A binder for this site on a Fibrobacterota protein tyrosine phosphatase has two kinds of chemistry to satisfy. A loop rich in arginine and proline offers charges and backbone groups to pair with, while the helix beside it presents hydrophobic side chains among polar ones.

The target sequence: MKNILVICTGNICRSPTGEYLLKKELGPDFNVMSAGLGALVDHPAHETSQKIAMEHGVDMSAHRARQINLDILKWADLVLTMENGHKQELLAKYPFLEGKVFRYGDPQRVDVPDPYRRPESAFVLAWNFISKLTPYWVEKIKQSEQK

The starting design, a 94-residue helical minibinder: YYEEEEEEAEASRSQRRQQLRAMIEALARAIMKRLKEIANRDDDEESDEIAEIFAEAIADAIEAAKEEDDEEDVADFVEFLAEVLRNIMDNLDQ

Predicted structure:
């Protein structure tokens, strides 16, 4: 399990955060990307998401939003969605993803809340949910490689 | 018997600020209670640790909301927390 794809709707607020946190913790032996179900294609990560990430030493300035497509979905060994609705939409359209799509918040059975058009405090909460869940996924991904 | 209009207005603004803070605290407690219920269903040590980490995450976001000067932004954060709680409650029924 080396190719990880993180998905939200717009690919500017939540899934870039998951991508960059996973990249940081997994290191160069793993390939991490993010995409959107309805992406703001070629937009950078949201400025508030970038501000909060930088306060934690994470530079997302290179991110450009991308739309999901069949090639990236086939490339992925693991797909992590921000919401249960994202997971269900993917599985309905791409049944071959069965068994490799999980919600980022599944350890706690929660969606990662969408901070778009909300105050900075909402972005802090979304950041905290993603960052606190990331160690769980890092462990799961690394365990799959040791087998 | 009539009170000064200025004192009543000031008391109303103070009461509004207190109401918003109370709503944040009540929502935070409800969210943390539901996360603890999820952790208890799994009955393992890892789930308890994740629930405590999420409680810290919510507390940090509340501190960020306290630094927001705009009352409308604080009220918006209250609505955001209510949405988070509703999502958690909906998923517990799954």
């Amino acid at each position: 399990m080396k190719n990880i794809l993180v998905i939200c709707t717009g690919n500017i607020c939540r899934s870039p955060t998951g991508e960059y946190l996973l990249k940081k913790e997994l290191g160069p032996d793993f390939n991490v990307m993010s995409a959107g179900l309805g992406a703001l294609v070629d937009h950078p990560a949201h400025e508030t998401s970038q501000k909060i990430a930088m306060e934690h030493g994470v530079d997302m300035s290179a991110h450009r939003a991308r739309q999901i497509n069949l090639d990236i979905l086939k490339w992925a060994d693991l797909v992590l969605t921000m919401e249960n609705g994202h997971k269900q939409e993917l599985l309905a359209k791409y049944p071959f993803l069965e068994g490799k799509v999980f919600r980022y918040g599944d350890p706690q059975r929660v969606d990662v809340p969408d901070p778009y058009r909300r105050p900075e405090s909402a972005f802090v909460l979304a950041w905290n949910f993603i960052s606190k869940l990331t160690p769980y996924w890092v462990e799961k991904i690394k365990q799959s490689e040791q087998k | 018997y009539y009170e000064e209009e200025e004192e009543e207005a000031e008391a109303s603004r103070s009461q509004r600020r207190q109401q918003l803070r109370a709503m944040i605290e009540a929502l935070a407690r409800a969210i943390m209670k539901r996360l603890k219920e999820i952790a208890n269903r799994d009955d393992d040590e890892e789930s308890d640790e994740i629930a405590e980490i999420f409680a810290e995450a919510i507390a940090d976001a509340i501190e960020a909301a306290k630094e927001e000067d705009d009352e409308e932004d604080v009220a918006d954060f209250v609505e955001f927390l209510a949405e988070v709680l509703r999502n958690i409650m909906d998923n517990l029924d799954q």

All structures and outcomes here are computed predictions, not measurements. Residues numbered above 100 are the target's, and lower numbers are the binder's unless stated otherwise. Each variant is built on the running best and compared with it.

## Lysine at 87

What does N87K do to an asparagine that hydrogen-bonds to D111? Predicted affinity holds steady, and the start remains the running best. The lysine leaves D111 for a salt bridge with the target's E83, perhaps an even trade.

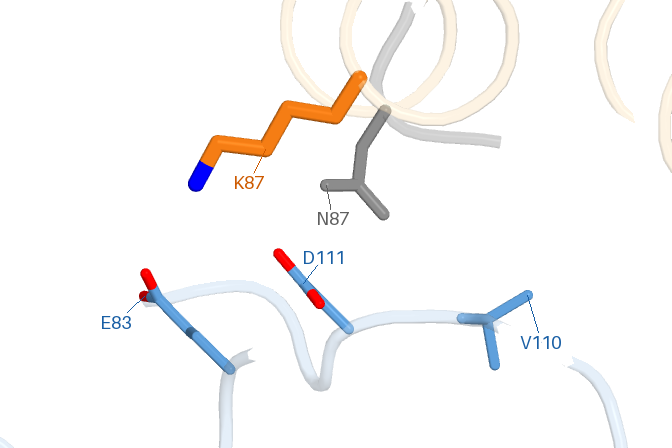
N87K near the target's E83, V110 and D111, with the old side chain gray, the new one orange and target residues blue. Only one of the repeated predictions is pictured each time, with dashes for its possible hydrogen bonds; the discussion ignores those that don't recur across predictions.

## Glutamine at 42

Does D42Q matter, when the aspartate only grazes P107 and R109? The calculation is indifferent. Glutamine stays just as peripheral, and is not kept.

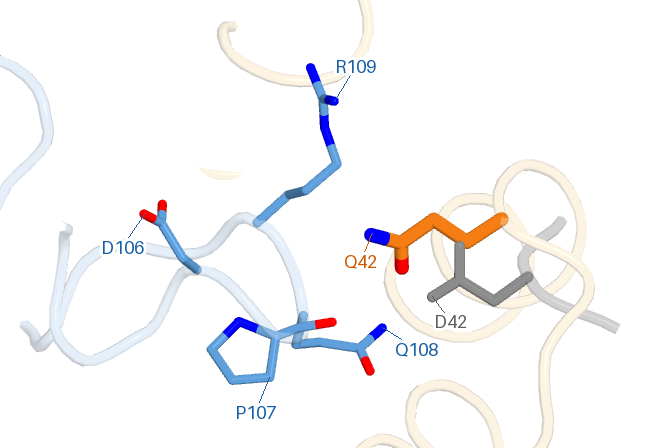
D42Q beside target residues P107, Q108 and R109.

## Two methionines and a valine

What about A51M/E79V/F80M? A51 and E79 lightly brush Q108 and R118 respectively, while F80 nestles among P113, D114, P115, R118, A122 and L125. The variant is predicted to bind worse. M51 finds no steady partner and M80 loses D114, so a flexible chain may fill this hollow less well than a ring.

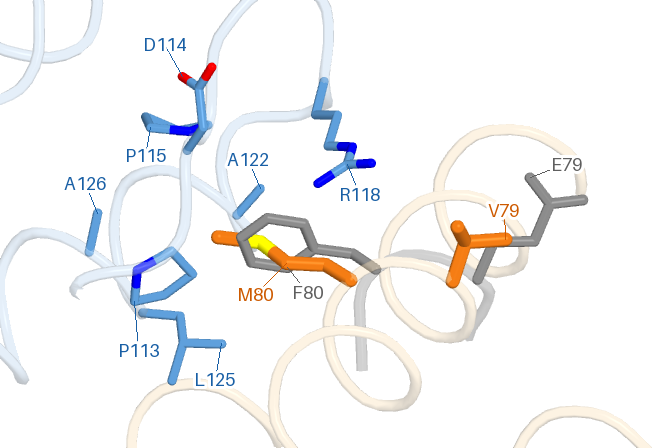
F80M and E79V near target residues P113, D114, P115, R118 and L125.

## Along the target helix

How does A57I/A64F/F77E fare? A57 lies against N128, A64 against S121 and V124, and F77 against S121 and A122. It is strongly disfavored by the calculation, which cannot settle on a reliable complex. Added bulk or a charge replacing the ring could be responsible.

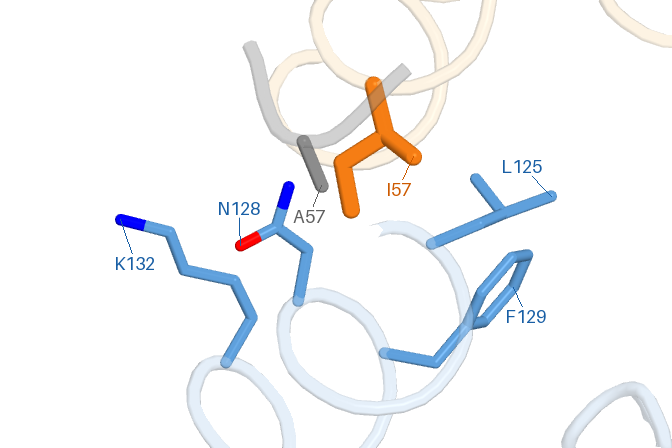
A57I with target residues L125, N128, F129 and K132.

## Larger residues on helix 2

Is there room for I50Y/A61L/A64L, where the old residues touch Q108, L125 and the S121/V124 pair, respectively? Predicted affinity falls sharply. Y50 reaches P107 and Y136, and L61 adds V124, but L64 has no steady contact and E68 loses its hydrogen bonds to S121. The extra bulk may hold the helices apart.

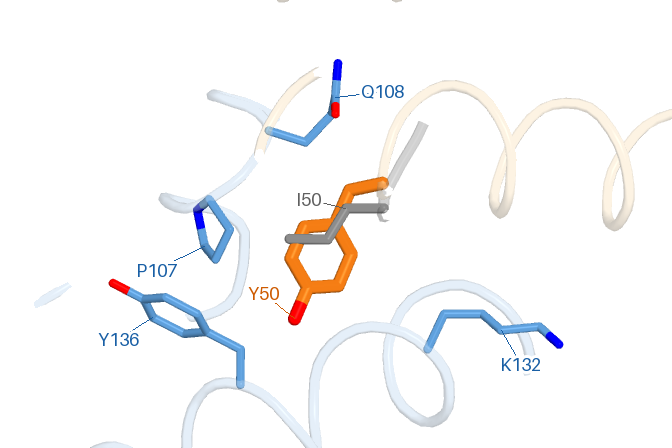
I50Y among target residues P107, Q108, K132 and Y136.

## Positions 38, 41 and 64

What happens with I38L/R41Q/A64H? I38 rests on R109, R41 puts a like charge near that arginine, and A64 touches S121 and V124. The modelled interface improves, making this the running best. Q41 and the L38 backbone hydrogen-bond to R109, and H64 to E120 and S121. Relieved repulsion and new polar partners are both plausible reasons, though no substitution is isolated.

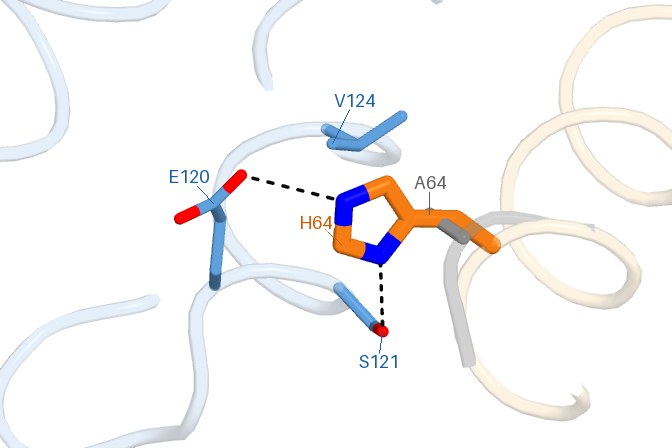
A64H beside target residues E120, S121 and V124.

## Serine, leucine and asparagine

And L38S/A61L/H64N, which alters the contacts with R109, L125 and E120/S121, respectively? It is expected to hurt. L61 again adds V124, but S38 loses the backbone bond to R109 and N64 holds nothing steadily, perhaps because asparagine is too short.

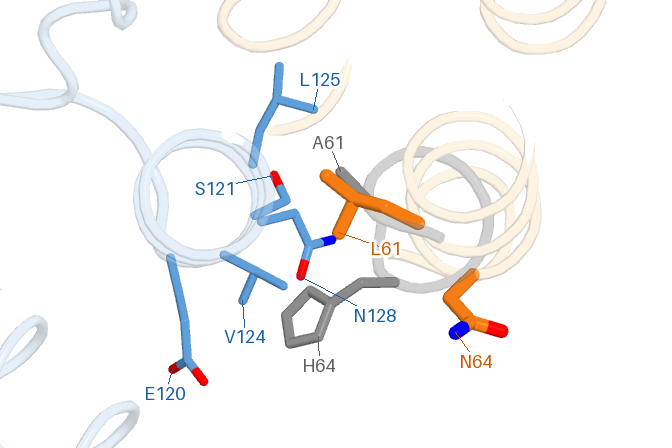
A61L and H64N facing target residues E120, S121, V124 and L125.

## Positions 61, 79 and 80

How is A61V/E79M/F80M received? A61 touches L125, E79 now pairs with R118, and F80 occupies its hollow. The modelled interface deteriorates badly. The E79 salt bridge goes, and M80 loses D114 and P115. V61 touches more of the target helix, yet H64 loses E120, which hints at crowding.

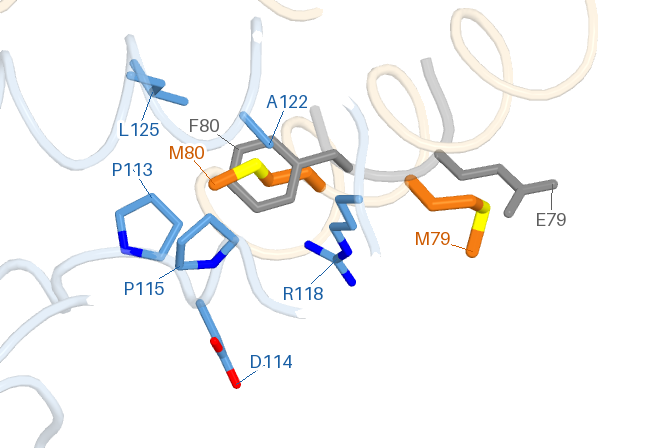
F80M and E79M near target residues P113, D114, P115 and R118.

## A longer acid

What does D76E change for an aspartate that touches P119 and forms a salt bridge with R118? Predicted binding barely moves, and D76 stays. Glutamate keeps only P119, but the binder's E79 and E83 may be enough to satisfy R118.

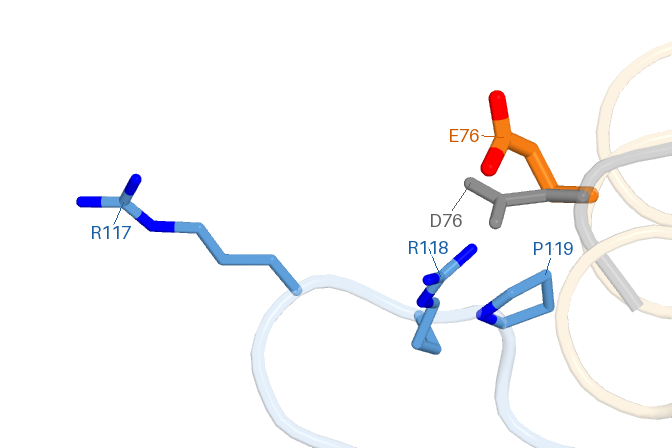
D76E beside target residues R117, R118 and P119.

## Leucine at 54

What comes of F54L, where the ring contacts Q108, V110, F129 and L133? It is favored by the calculation and joins the running best. Leucine keeps all of those but V110. The contacts do not explain the gain, though a smaller hydrophobe might sit more comfortably.

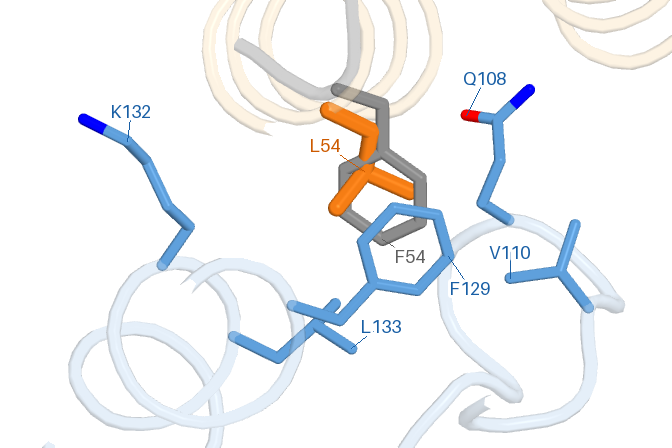
F54L among target residues Q108, V110, F129 and L133.

## One substitution on each helix

Where does L35Y/A61M/F80D lead? The L35 backbone bonds to Q108, A61 meets V124 and L125, and F80 fills its hollow. The variant is predicted to bind far worse, with no dependable arrangement of the two proteins. Burying aspartate among prolines and L125 would be costly, although either enlarged residue could contribute.

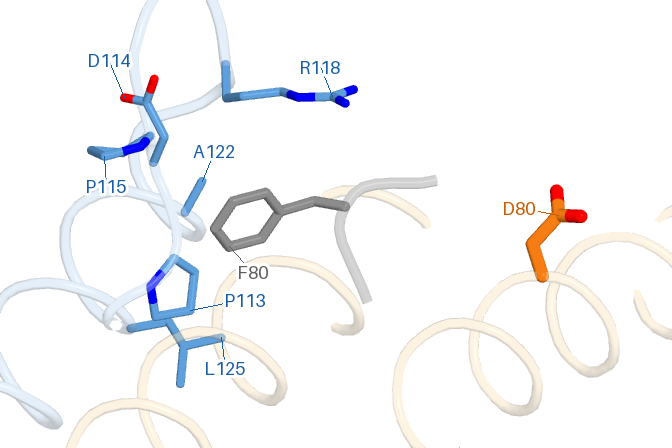
F80D, laid onto the earlier design's pose, with target residues P113, P115, R118 and L125.

## Close chemical relatives

Does D60N/E83D/I88L shift anything? D60 hydrogen-bonds to N128, the binder's E83 pairs with R118, and I88 skims V110. The prediction is essentially unchanged, so the running best stands. Both polar contacts survive, and L88's firmer contact with V110 may be offset by backbone hydrogen bonds lost nearby.

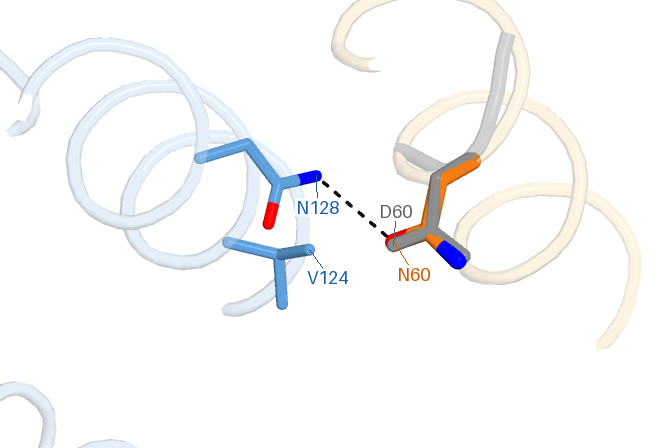
D60N near target residues V124 and N128.

## Positions 57, 83 and 87

What of A57L/E83D/N87F? A57 sits against N128 and F129, the binder's E83 pairs with R118, and N87 bonds to D111. Predicted affinity drops steeply. L57 extends to K132, F87 has no steady partner, and L38 and Q41 lose their bonds to R109. Since earlier variants tolerated E83D and the loss of the D111 bonds, bulk at 57 or 87 is the likelier cause.

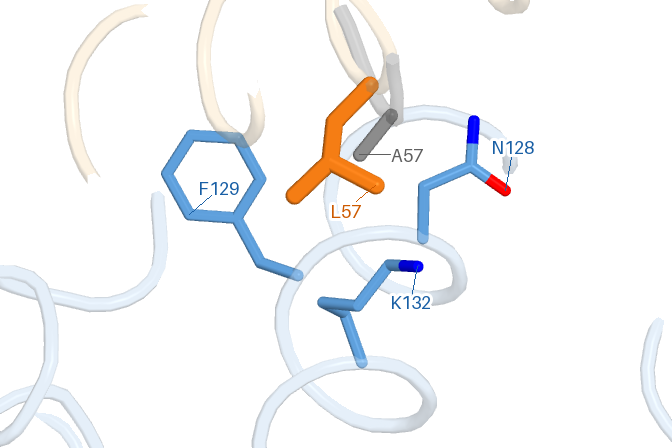
A57L against target residues N128, F129 and K132.

## Two amides and a tyrosine

How does D42N/L54Q/F77Y compare? D42 now forms a salt bridge with R109, L54 contacts Q108, F129 and L133, and F77 lies on S121 and A122. The calculation heavily disfavors it. Y77 keeps its contacts, but the salt bridge disappears and Q54 retains only Q108. Glutamine probably suits the oily F129/L133 patch poorly.

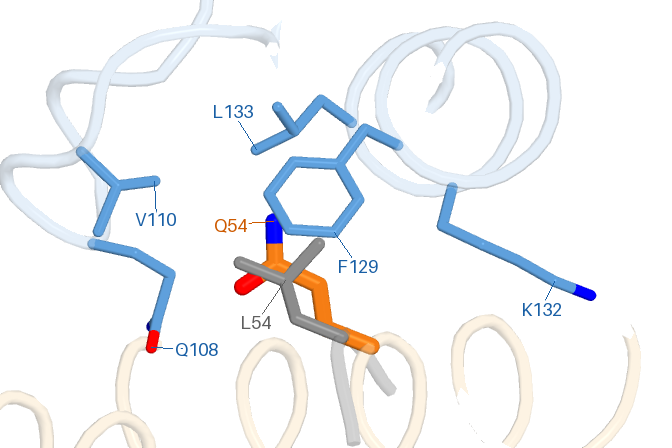
L54Q with target residues Q108, F129 and L133.

## Valine at 58

Does I58V affect a position that touches L125 and F129? It is expected neither to help nor to hurt, and I58 stays. Valine reaches both partners, so the extra carbon seems dispensable.

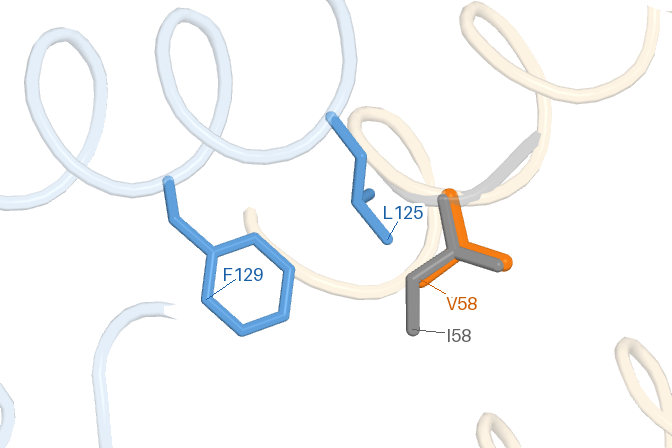
I58V beside target residues L125 and F129.

## Positions 47, 61 and 73

What follows from S47N/A61M/D73E? S47 is at the fringe of P107 and Q108, A61 meets V124 and L125, and D73 touches P119. The modelled interface deteriorates markedly. N47 gains a backbone bond to Q108 and E73 keeps P119, while M61 loses V124. Every variant enlarging 61 has fared worse, suggesting a tight space, though each carried other substitutions.

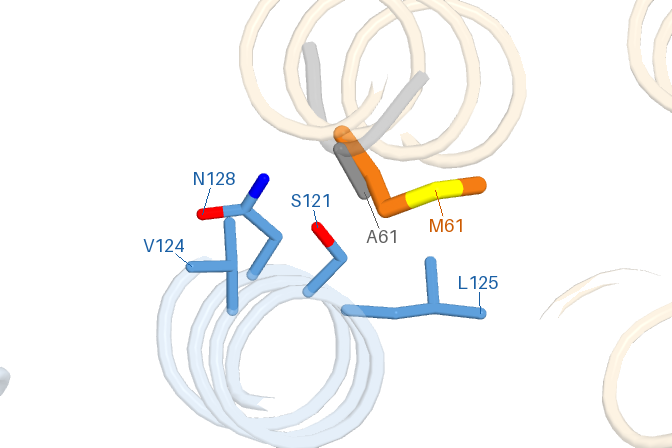
A61M facing target residues S121, V124, L125 and N128.

## Glycine at 65

What is the effect of A65G, where the backbone hydrogen-bonds to S121? Predicted affinity is about level, and A65 is retained. That bond and those from H64 give way, while E68 bonds to the S121 backbone, possibly compensating.

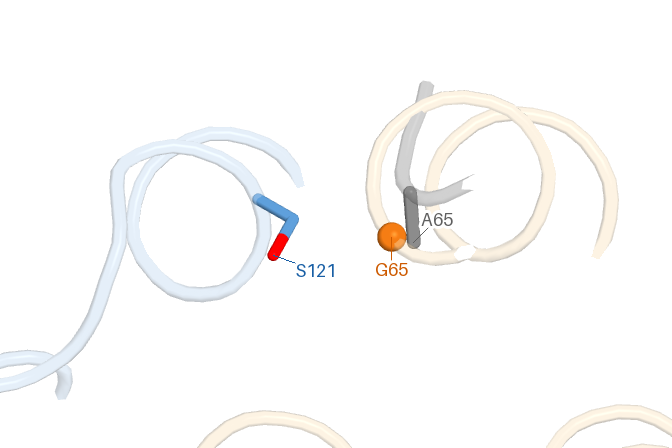
A65G next to target residue S121.

## Positions 50, 53 and 58

How does I50M/I53S/I58V turn out? The isoleucines contact P107, K132 and the L125/F129 pair, respectively. The variant is predicted to bind better and becomes the running best. M50 spans P107, K132 and L133, S53 still touches K132, and E56 gains a salt bridge to that lysine. I58V alone was neutral, so the gain probably comes from methionine's reach, the room serine leaves around K132, or both.

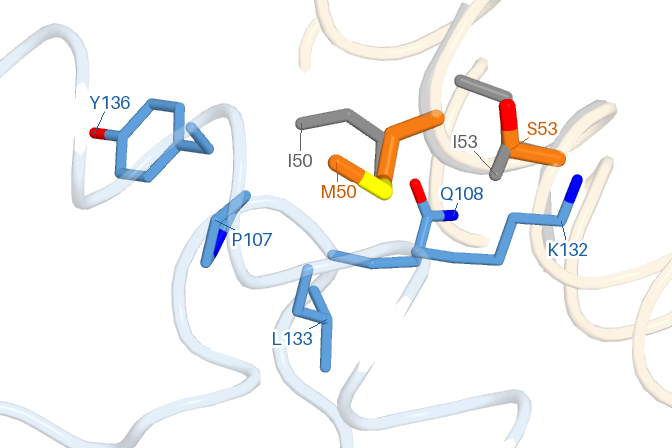
I50M and I53S near target residues P107, K132 and L133.

## What the target wants

That variant is the overall best, carrying I38L/R41Q/I50M/I53S/F54L/I58V/A64H. It is predicted to bind far better than the start, with a confidently modelled interface.

The final sequence: YYEEEEEEAEASRSQRRQQLRAMIEALARAIMKRLKELANQDDDEESDEMAESLAEAVADAIEHAKEEDDEEDVADFVEFLAEVLRNIMDNLDQ

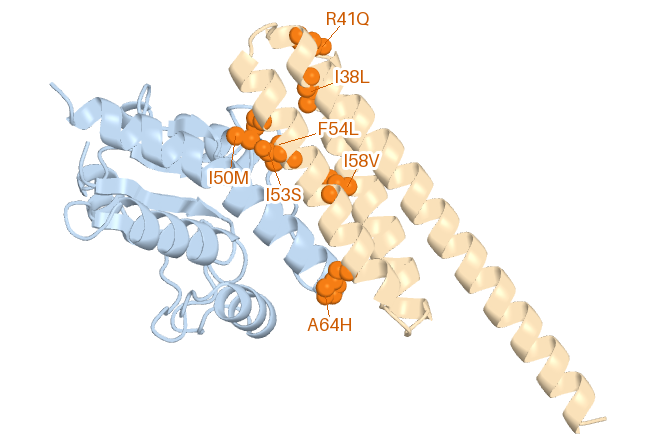
The final complex, with the target pale blue, the binder pale orange and side chains that differ from the start as orange spheres.

The predictions favor a closely fitted hydrophobic center: leucine at 54 against F129, valine or isoleucine at 58, and phenylalanine at 80 between P113 and L125, with F77 alongside. Alanines at 57 and 61 appear to let the helices approach closely. The best design also has a flexible methionine at 50 and a small serine at 53.

Around that center, they favor polar partners: Q41 and D42 for R109, H64 for E120 and S121, E56 for K132, and acids at 76, 79 and 83 for R118. Single substitutions at 65, 76 and 87 made little predicted difference.

The likely things to avoid are bulk at 57 or 61, a polar residue at 54, loss of the ring at 80, and positive charge beside R109. These warnings rest on combined substitutions, so they are less certain than the preference for leucine over phenylalanine at 54, which was tested alone.